The target is a bacterial DUF7674 domain-containing protein.

Target sequence: MIDKDEMFPPILKASPSFTPMWEEFLEEWKDENDLPLYLVLGELSRHIASLVEARKVDELKEIFLIVEHWHIEGSAYVKEAATVGLLEELQGENNAVSIEAYLLTESKRWWLKVNEFWDSGKLIRES

Starting nanobody binder, numbered sequentially along the chain: QLQLVESGGGLVQAGGSMRLSCAASGTSILSLAGWHRQAPGKQRELVAKILGRRTGYDDSVKGRFTISRDNTKNTVYLQMNSLKVEDTAVYYCAAGDVETLEFAYWGQGTQVTVSS

Folding the sequences together gives this model.
């Protein structure tokens, strides 16, 4: 089980270039009991997009292995954060098509479900 | 089980504004939520939806309605500006199951009446 506190240490090891953004986030929110991780997931999304443009393939593979484990072994909070906090943000990046190529089995499944949600939202359902 | 309670509806003059609230009971955050409406004699239609920080709107309300969420209160809002008589309807809050990404929970509805 991956808990909230265990999400980012592996990310920082896989992608040391994210550390300045993480440290700025911690300093900004140092007085809060409950860190608003959804904000830093937005920063991670932009960081991933930049790594794709910089062709940091090995770093990206490690990041997406970590994200895959969030989907599989995460607590309810971590699983939701992986989909709603990260994948949703990544789909908004200009290079989302290139980012999609790094997704693994579970992260790809959720990526498609998020697309389906937004594609299906204009129809009125009757039951 | 998640229960949704709408409030804020009522009578408003055309051109006016109104804010609907949808409070969730239970422990789930409202990461996936939406507002639907049903006018007399018409089918229920999606008006606005939110997933995470991304929002979407029906073309008939774009620029006039805003969906938002306050996670500290576990509450979703629909701010309705520049109201028109055709906005008259029962408005329903809906929340989704993030495991399916489908609307699964519904409130009982709140009446919004826009008079000329």
């Amino acid at each position: 089980m991956i808990d909230k506190d265990e999400m980012f240490p592996p990310i920082l090891k896989a992608s040391p270039s994210f550390t300045p953004m993480w440290e700025e986030f911690l300093e900004e929110w140092k007085d809060e009991n409950d860190l608003p991780l959804y904000l830093v997931l937005g920063e991670l999304s932009r960081h991933i997009a930049s790594l794709v443009e910089a062709r940091k393939v090995d770093e990206l593979k490690e990041i997406f292995l970590i994200v895959e484990h969030w989907h599989i072994e995460g607590s309810a909070y971590v699983k939701e954060a992986a989909t709603v906090g990260l994948l949703e943000e990544l789909q908004g990046e200009n290079n989302a098509v290139s980012i999609e190529a790094y997704l693994l089995t579970e992260s790809k499944r959720w990526w498609l479900k998020v697309n389906e949600f937004w594609d299906s939202g204009k129809l009125i359902r009757e039951s | 089980q998640l229960q949704l309670v709408e409030s804020g509806g009522g009578l408003v003059q055309a051109g006016g504004s109104m804010r609907l609230s949808c409070a969730a009971s239970g422990t789930s955050i409202l990461s996936l939520a939406g507002w639907h409406r049903q006018a007399p004699g018409k089918q229920r239609e999606l008006v606005a939806k939110i997933l995470g920080r991304r929002t979407g709107y029906d073309d008939s309300v774009k620029g006039r309605f805003t969906i938002s969420r306050d996670n500290t209160k576990n509450t979703v809002y629909l701010q309705m500006n520049s109201l028109k008589v055709e906005d008259t309807a029962v408005y329903y809050c809906a929340a989704g199951d993030v495991e399916t990404l489908e609307f699964a929970y519904w409130g009982q509805g709140t009446q919004v009446t826009v008079s000329s």

All structures and binding effects described here are computed, not measured.

The first variant carries p.Ser28Asp + p.Leu30Pro + p.Ser31Asn in the binder's CDR1. Only Ser31 has steady contacts, hydrogen bonding to target Glu80 and resting against target Val84. Compared with the starting design, the substitutions produce tighter predicted binding, and the variant becomes the working design. Asn31 keeps both contacts. Elsewhere, binder Arg44 gains a salt bridge to target Glu126, while binder Val98 and Leu101 reach target Val84 and Phe117, respectively. Binder Arg54 loses its salt bridge to target Glu88, and binder Leu101 and Phe103 leave target Trp110 and Phe117, respectively. The interface may settle differently, but this variant cannot credit any single substitution.

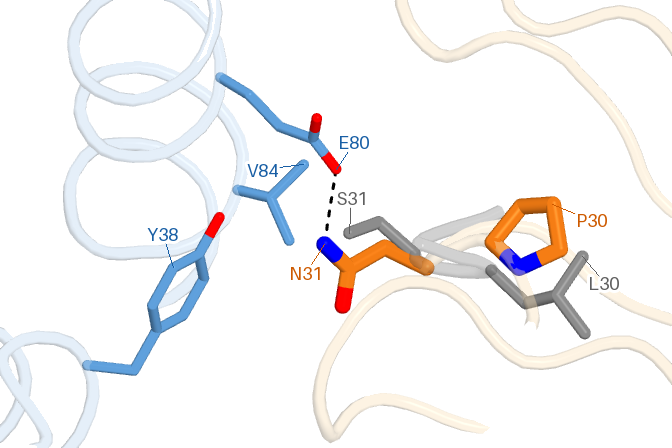
Binder p.Ser31Asn and p.Leu30Pro are shown with target Tyr38, Glu80 and Val84, with old side chains gray, new ones orange and target residues blue. In every panel, a dashed line is a polar contact in that particular model; a bond that most other predictions lack is treated as absent in the text.

In p.Leu32Phe + p.Arg53Lys + p.Gly56Asn, the replaced Leu32 contacts target Phe117, Arg53 in CDR2 forms a salt bridge with target Glu89 near the like-charged target Arg46, and Gly56 grazes target Trp118. For this variant, predicted binding deteriorates sharply. No reliable binding arrangement emerges, so crowding by the new ring is only a possibility.

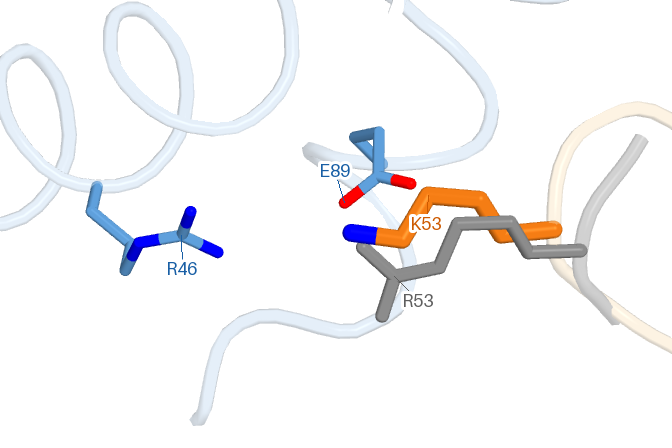
Binder p.Arg53Lys is shown with target Arg46 and Glu89.

The pair p.Lys49Val + p.Leu51Tyr alters two CDR2 residues lying against target Phe117 and Trp118. Binder Lys49 also hydrogen bonds to the target Phe117 backbone, and Leu51 touches target Val84 and Glu88. Against the working design, the computed result is far worse, with no dependable complex. Valine cannot supply lysine's side-chain hydrogen bond, and tyrosine may fit poorly in leucine's place.

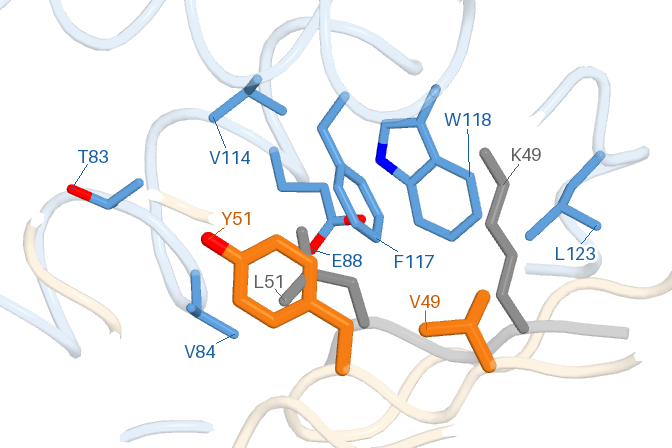
Binder p.Leu51Tyr and p.Lys49Val appear with target residues including Val84, Glu88, Phe117 and Trp118.

With p.Leu51Asn + p.Gly52Asn + p.Leu101Ile, binder Leu51 changes alongside Gly52, which brushes target Val84 and Glu88, and Leu101 in CDR3, which meets target Lys113 and Phe117. Introduced into the working design, these substitutions greatly loosen predicted binding. The new contacts are uncertain, but a polar amide at position 51 plausibly suits its largely nonpolar surroundings poorly.

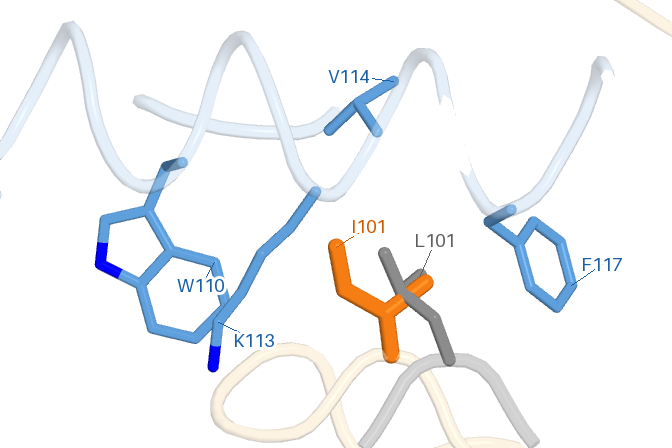
Binder p.Leu101Ile is shown with target Trp110, Lys113, Val114 and Phe117.

The variant p.Leu51Trp + p.Arg53Asn replaces the leucine beside target Phe117 and Trp118 and the arginine paired with target Glu89. It is predicted to impair binding severely, and the binder cannot be placed reliably. The bulk of the indole, the loss of the positive charge, or both could be responsible.

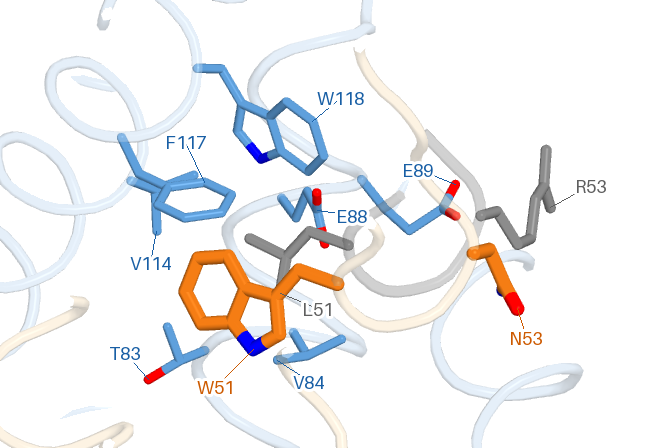
Binder p.Leu51Trp and p.Arg53Asn appear with target residues including Val84, Glu89, Phe117 and Trp118.

In p.Arg53Ser + p.Arg54Pro + p.Val98Pro, the outgoing Arg53 pairs with target Glu89, Arg54 leans on target Trp118, and Val98 in CDR3 touches target Glu80 and Val84. Compared with the working design, the set produces much looser predicted binding and no trustworthy complex. Serine cannot form the salt bridge, and the prolines may distort two binding loops.

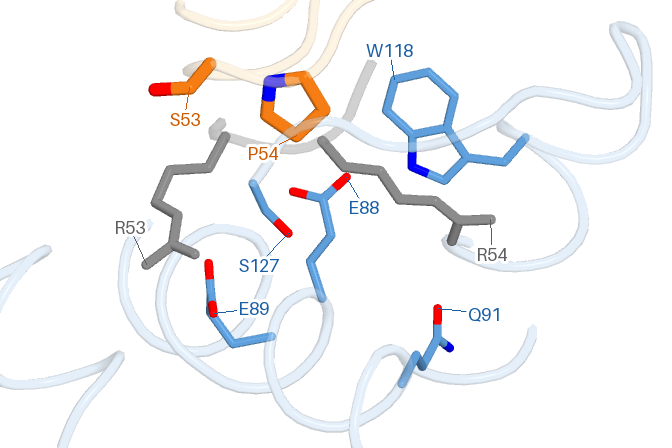
Binder p.Arg54Pro and p.Arg53Ser appear with target residues including Glu88, Glu89 and Trp118.

The combination p.Lys49Leu + p.Leu51Trp + p.Asp58Tyr changes two residues lying against target Phe117 and Trp118, plus an aspartate without steady contacts. For this variant, modelled binding deteriorates greatly, and the interface is unresolved. Leucine retains some of lysine's hydrocarbon character but lacks its hydrogen-bonding amine, and tryptophan may overfill its site.

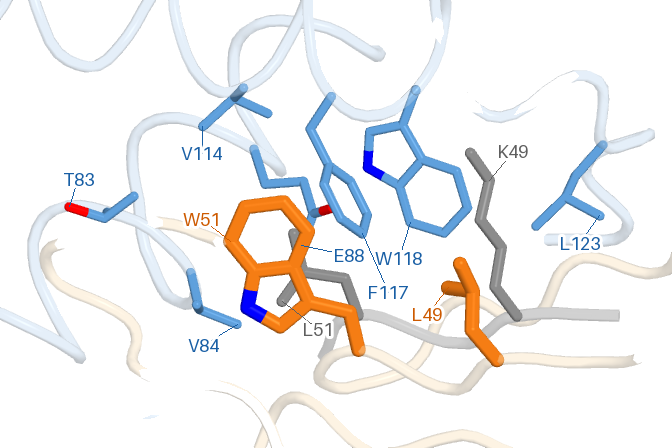
Binder p.Leu51Trp and p.Lys49Leu appear with target residues including Val84, Phe117, Trp118 and Leu123.

In p.Leu32Tyr + p.Asp58Val, only the leucine has a steady partner, target Phe117. The prediction is far worse than for the working design and gives no clear placement. Both aromatic replacements of binder Leu32 occur in unfavorable variants, suggesting limited room for a ring, although neither is tested alone.

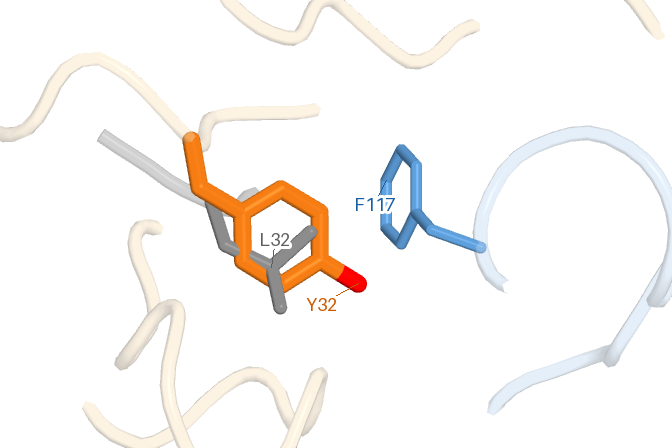
Binder p.Leu32Tyr is shown with target Phe117.

The set p.Leu51Val + p.Asp58Glu + p.Val98Lys changes two nonpolar residues that both touch target Val84, along with the noncontacting binder Asp58. Built into the working design, it markedly loosens predicted binding, leaving the contacts undefined. Valine may be too short to replace Leu51, and lysine may bring charge where nonpolar packing is needed, despite the nearby target Glu80.

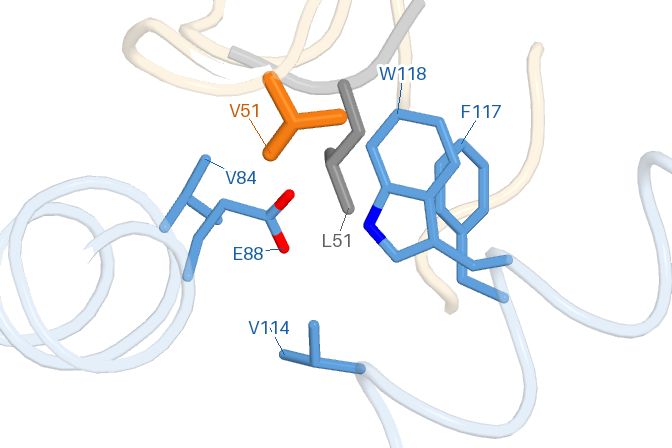
Binder p.Leu51Val is shown with target Val84, Glu88, Val114, Phe117 and Trp118.

The variant p.Leu51Trp + p.Arg54Val + p.Leu101Phe alters residues around the target's aromatic pair: binder Arg54 meets target Trp118, Leu101 meets target Phe117, and Leu51 meets both. It is expected to impair binding heavily, and no convincing complex forms. The added rings may disrupt the fit more than they extend hydrophobic contact.

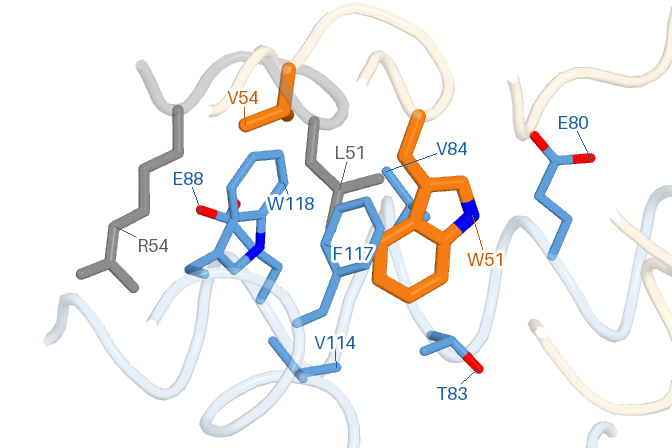
Binder p.Leu51Trp and p.Arg54Val appear with target residues including Val84, Glu88, Phe117 and Trp118.

In p.Arg53Lys + p.Gly56Thr + p.Glu99Phe, the original Arg53 pairs with target Glu89, while Gly56 and Glu99 only skim target Trp118 and Trp110, respectively. Relative to the working design, the substitutions produce far weaker predicted binding, without a reliable orientation. Keeping a positive charge at position 53 does not suffice here. Arginine's geometry or glycine's backbone freedom may matter, but their effects are not separated.

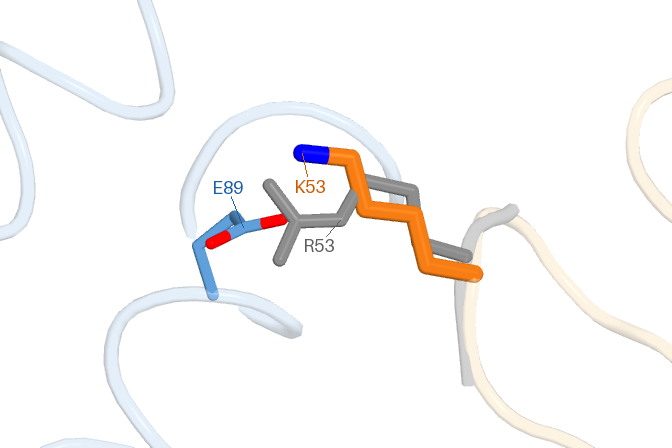
Binder p.Arg53Lys is shown with target Glu89.

The substitution p.Asp97Glu lengthens a CDR3 side chain that has no lasting target contact. For this variant, predicted binding improves, and it becomes the working design. Glu97 also lacks steady contacts, but neighboring binder Val98 gains target Thr83, while the salt bridge between binder Arg44 and target Glu126 is lost. The benefit may be indirect, arising from how the loop presents Val98.

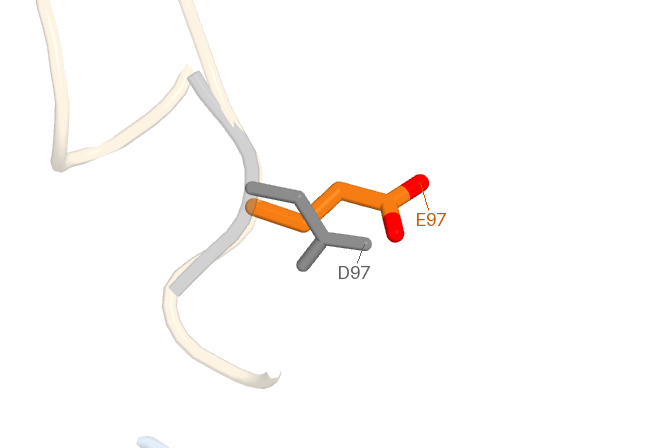
Binder p.Asp97Glu is shown, with no target residue close enough to draw.

The pair p.Ala33Met + p.Ala104Ser changes residues in CDR1 and CDR3, neither in steady contact with the target. Against the working design, the computed result is better, and both substitutions are carried forward. Neither new residue engages the target steadily, and the contacts do not explain the gain.

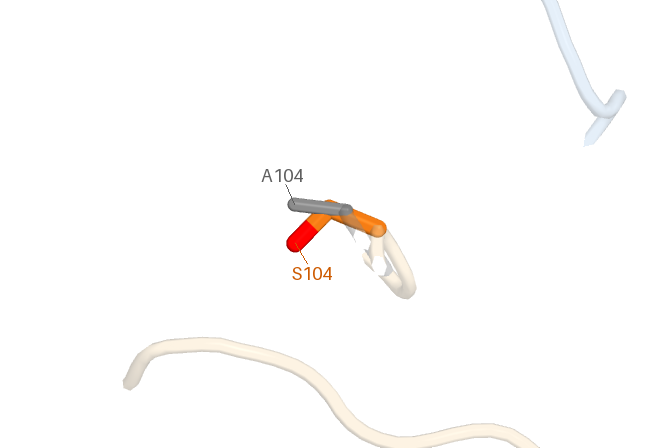
Binder p.Ala104Ser is shown, with no target residue near enough to include.

On its own, p.Val98Pro replaces the valine that now rests against target Glu80, Thr83 and Val84. Introduced into the working design, it greatly loosens predicted binding. The binder shifts, and Pro98 retains only target Glu80. Valine's branched side chain probably covers this stretch of helix in a way that proline, with its ring and restricted backbone, cannot.

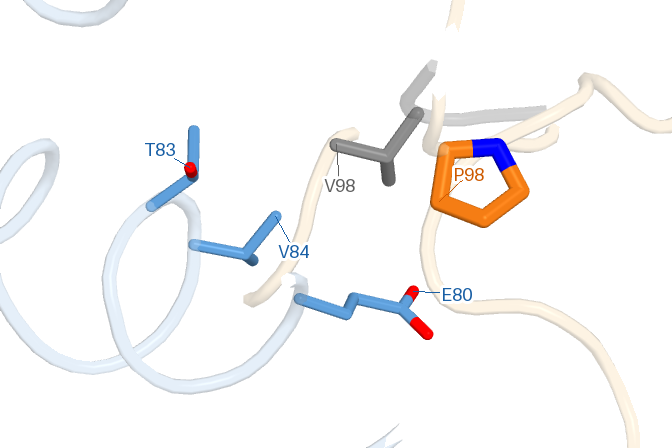
Binder p.Val98Pro is shown with target Glu80, Thr83 and Val84.

The reversion p.Asn31Ser removes an asparagine that, in the working design, hydrogen bonds to target Tyr38 and Glu80 and touches target Val84. It is predicted to impair binding substantially. Ser31 keeps only the hydrogen bond to target Glu80. This isolates the value of Asn31 in this background, where its longer amide side chain probably reaches partners that a short hydroxyl misses.

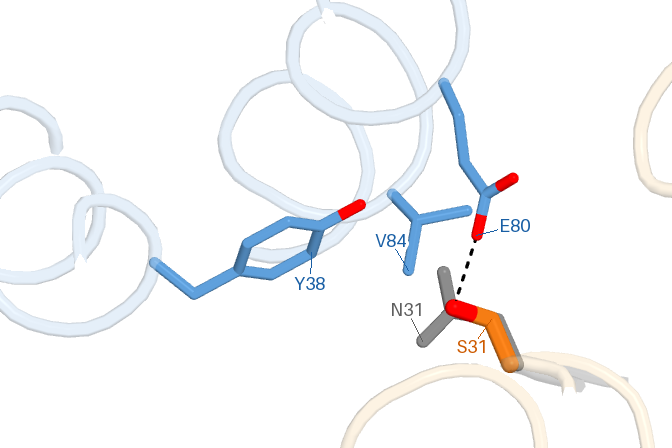
Binder p.Asn31Ser is shown with target Tyr38, Glu80 and Val84.

In p.Arg54Pro + p.Val98Pro, the replaced arginine lies along target Glu88 and Trp118, and the valine along target Glu80, Thr83 and Val84. Compared with the working design, the pair produces much looser predicted binding and no well-defined complex. Because p.Val98Pro is strongly unfavorable alone, it could account for the loss, and the effect of p.Arg54Pro remains unknown.

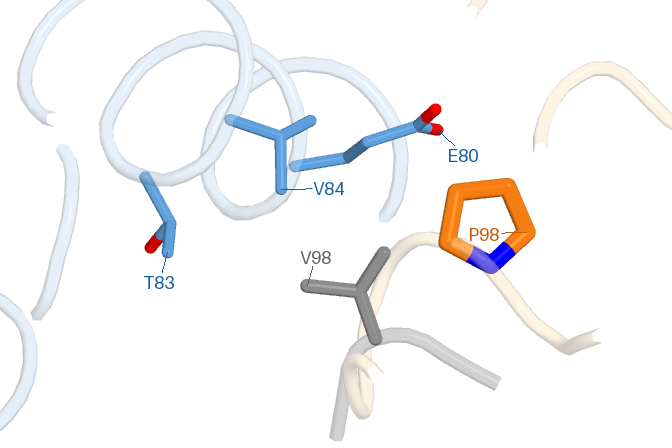
Binder p.Val98Pro appears beside target Glu80, Thr83 and Val84.

The variant p.Leu51Asn + p.Arg54Tyr changes two CDR2 residues that both contact target Glu88 and Trp118. For this variant, predicted binding deteriorates steeply, and new contacts cannot be assigned. Every replacement of binder Leu51, whether smaller, polar or aromatic, accompanies a large loss. This suggests that both its shape and its hydrophobicity matter, although it is never changed alone.

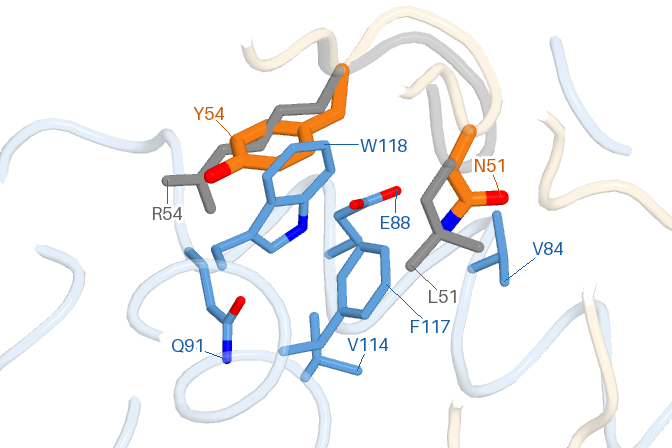
Binder p.Leu51Asn and p.Arg54Tyr, overlaid on the working design's pose, appear with target residues including Val84, Glu88, Phe117 and Trp118.

The best design overall carries p.Ser28Asp + p.Leu30Pro + p.Ser31Asn + p.Ala33Met + p.Asp97Glu + p.Ala104Ser. Its predicted binding is far better than that of the starting design, and its interface is modelled with confidence.

Final binder sequence: QLQLVESGGGLVQAGGSMRLSCAASGTDIPNLMGWHRQAPGKQRELVAKILGRRTGYDDSVKGRFTISRDNTKNTVYLQMNSLKVEDTAVYYCAAGEVETLEFSYWGQGTQVTVSS

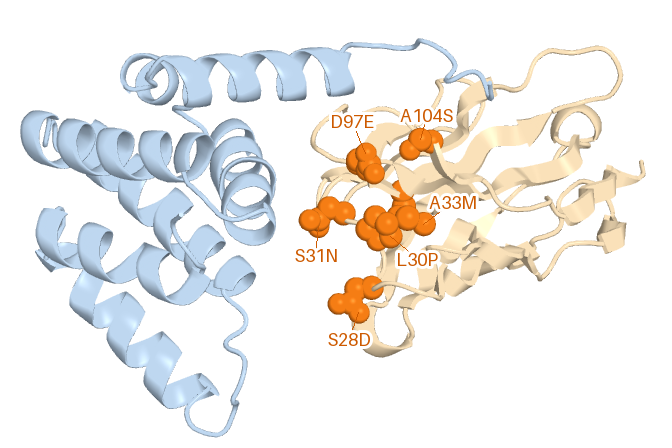
The whole final complex is shown with the target pale blue, the binder pale orange and side chains that differ from the start as orange spheres.

The predictions favor a binder that fits aliphatic side chains against the target's helical surface around Val84, Phe117 and Trp118, with polar contacts alongside. Single substitutions give the clearest evidence at the interface. Binder position 31 favors an asparagine that hydrogen bonds to target Tyr38 and Glu80, and position 98 favors a valine that spans target Glu80, Thr83 and Val84.

Combined substitutions suggest, less directly, keeping leucines at binder positions 32, 51 and 101 around target Phe117. They also support binder Lys49, whose amine reaches the backbone of target Phe117 and Ser120 in the final model, binder Arg53 for its salt bridge to target Glu89, and binder Arg54 for its contact with target Glu88 and Trp118. The framework adds contacts that no variant tests: binder Glu45 and Leu46 meet target Leu123, while binder Trp106 and Arg44 meet target Glu126, the arginine again through a salt bridge.

The predictions disfavor proline at binder position 98, a return to serine at 31, and combinations that put aromatic rings in place of the contacting leucines or alter the main CDR2 contacts. They favor preserving that core while adjusting nearby loop residues that have no steady target contact, as with binder Glu97 and the pair Met33 and Ser104.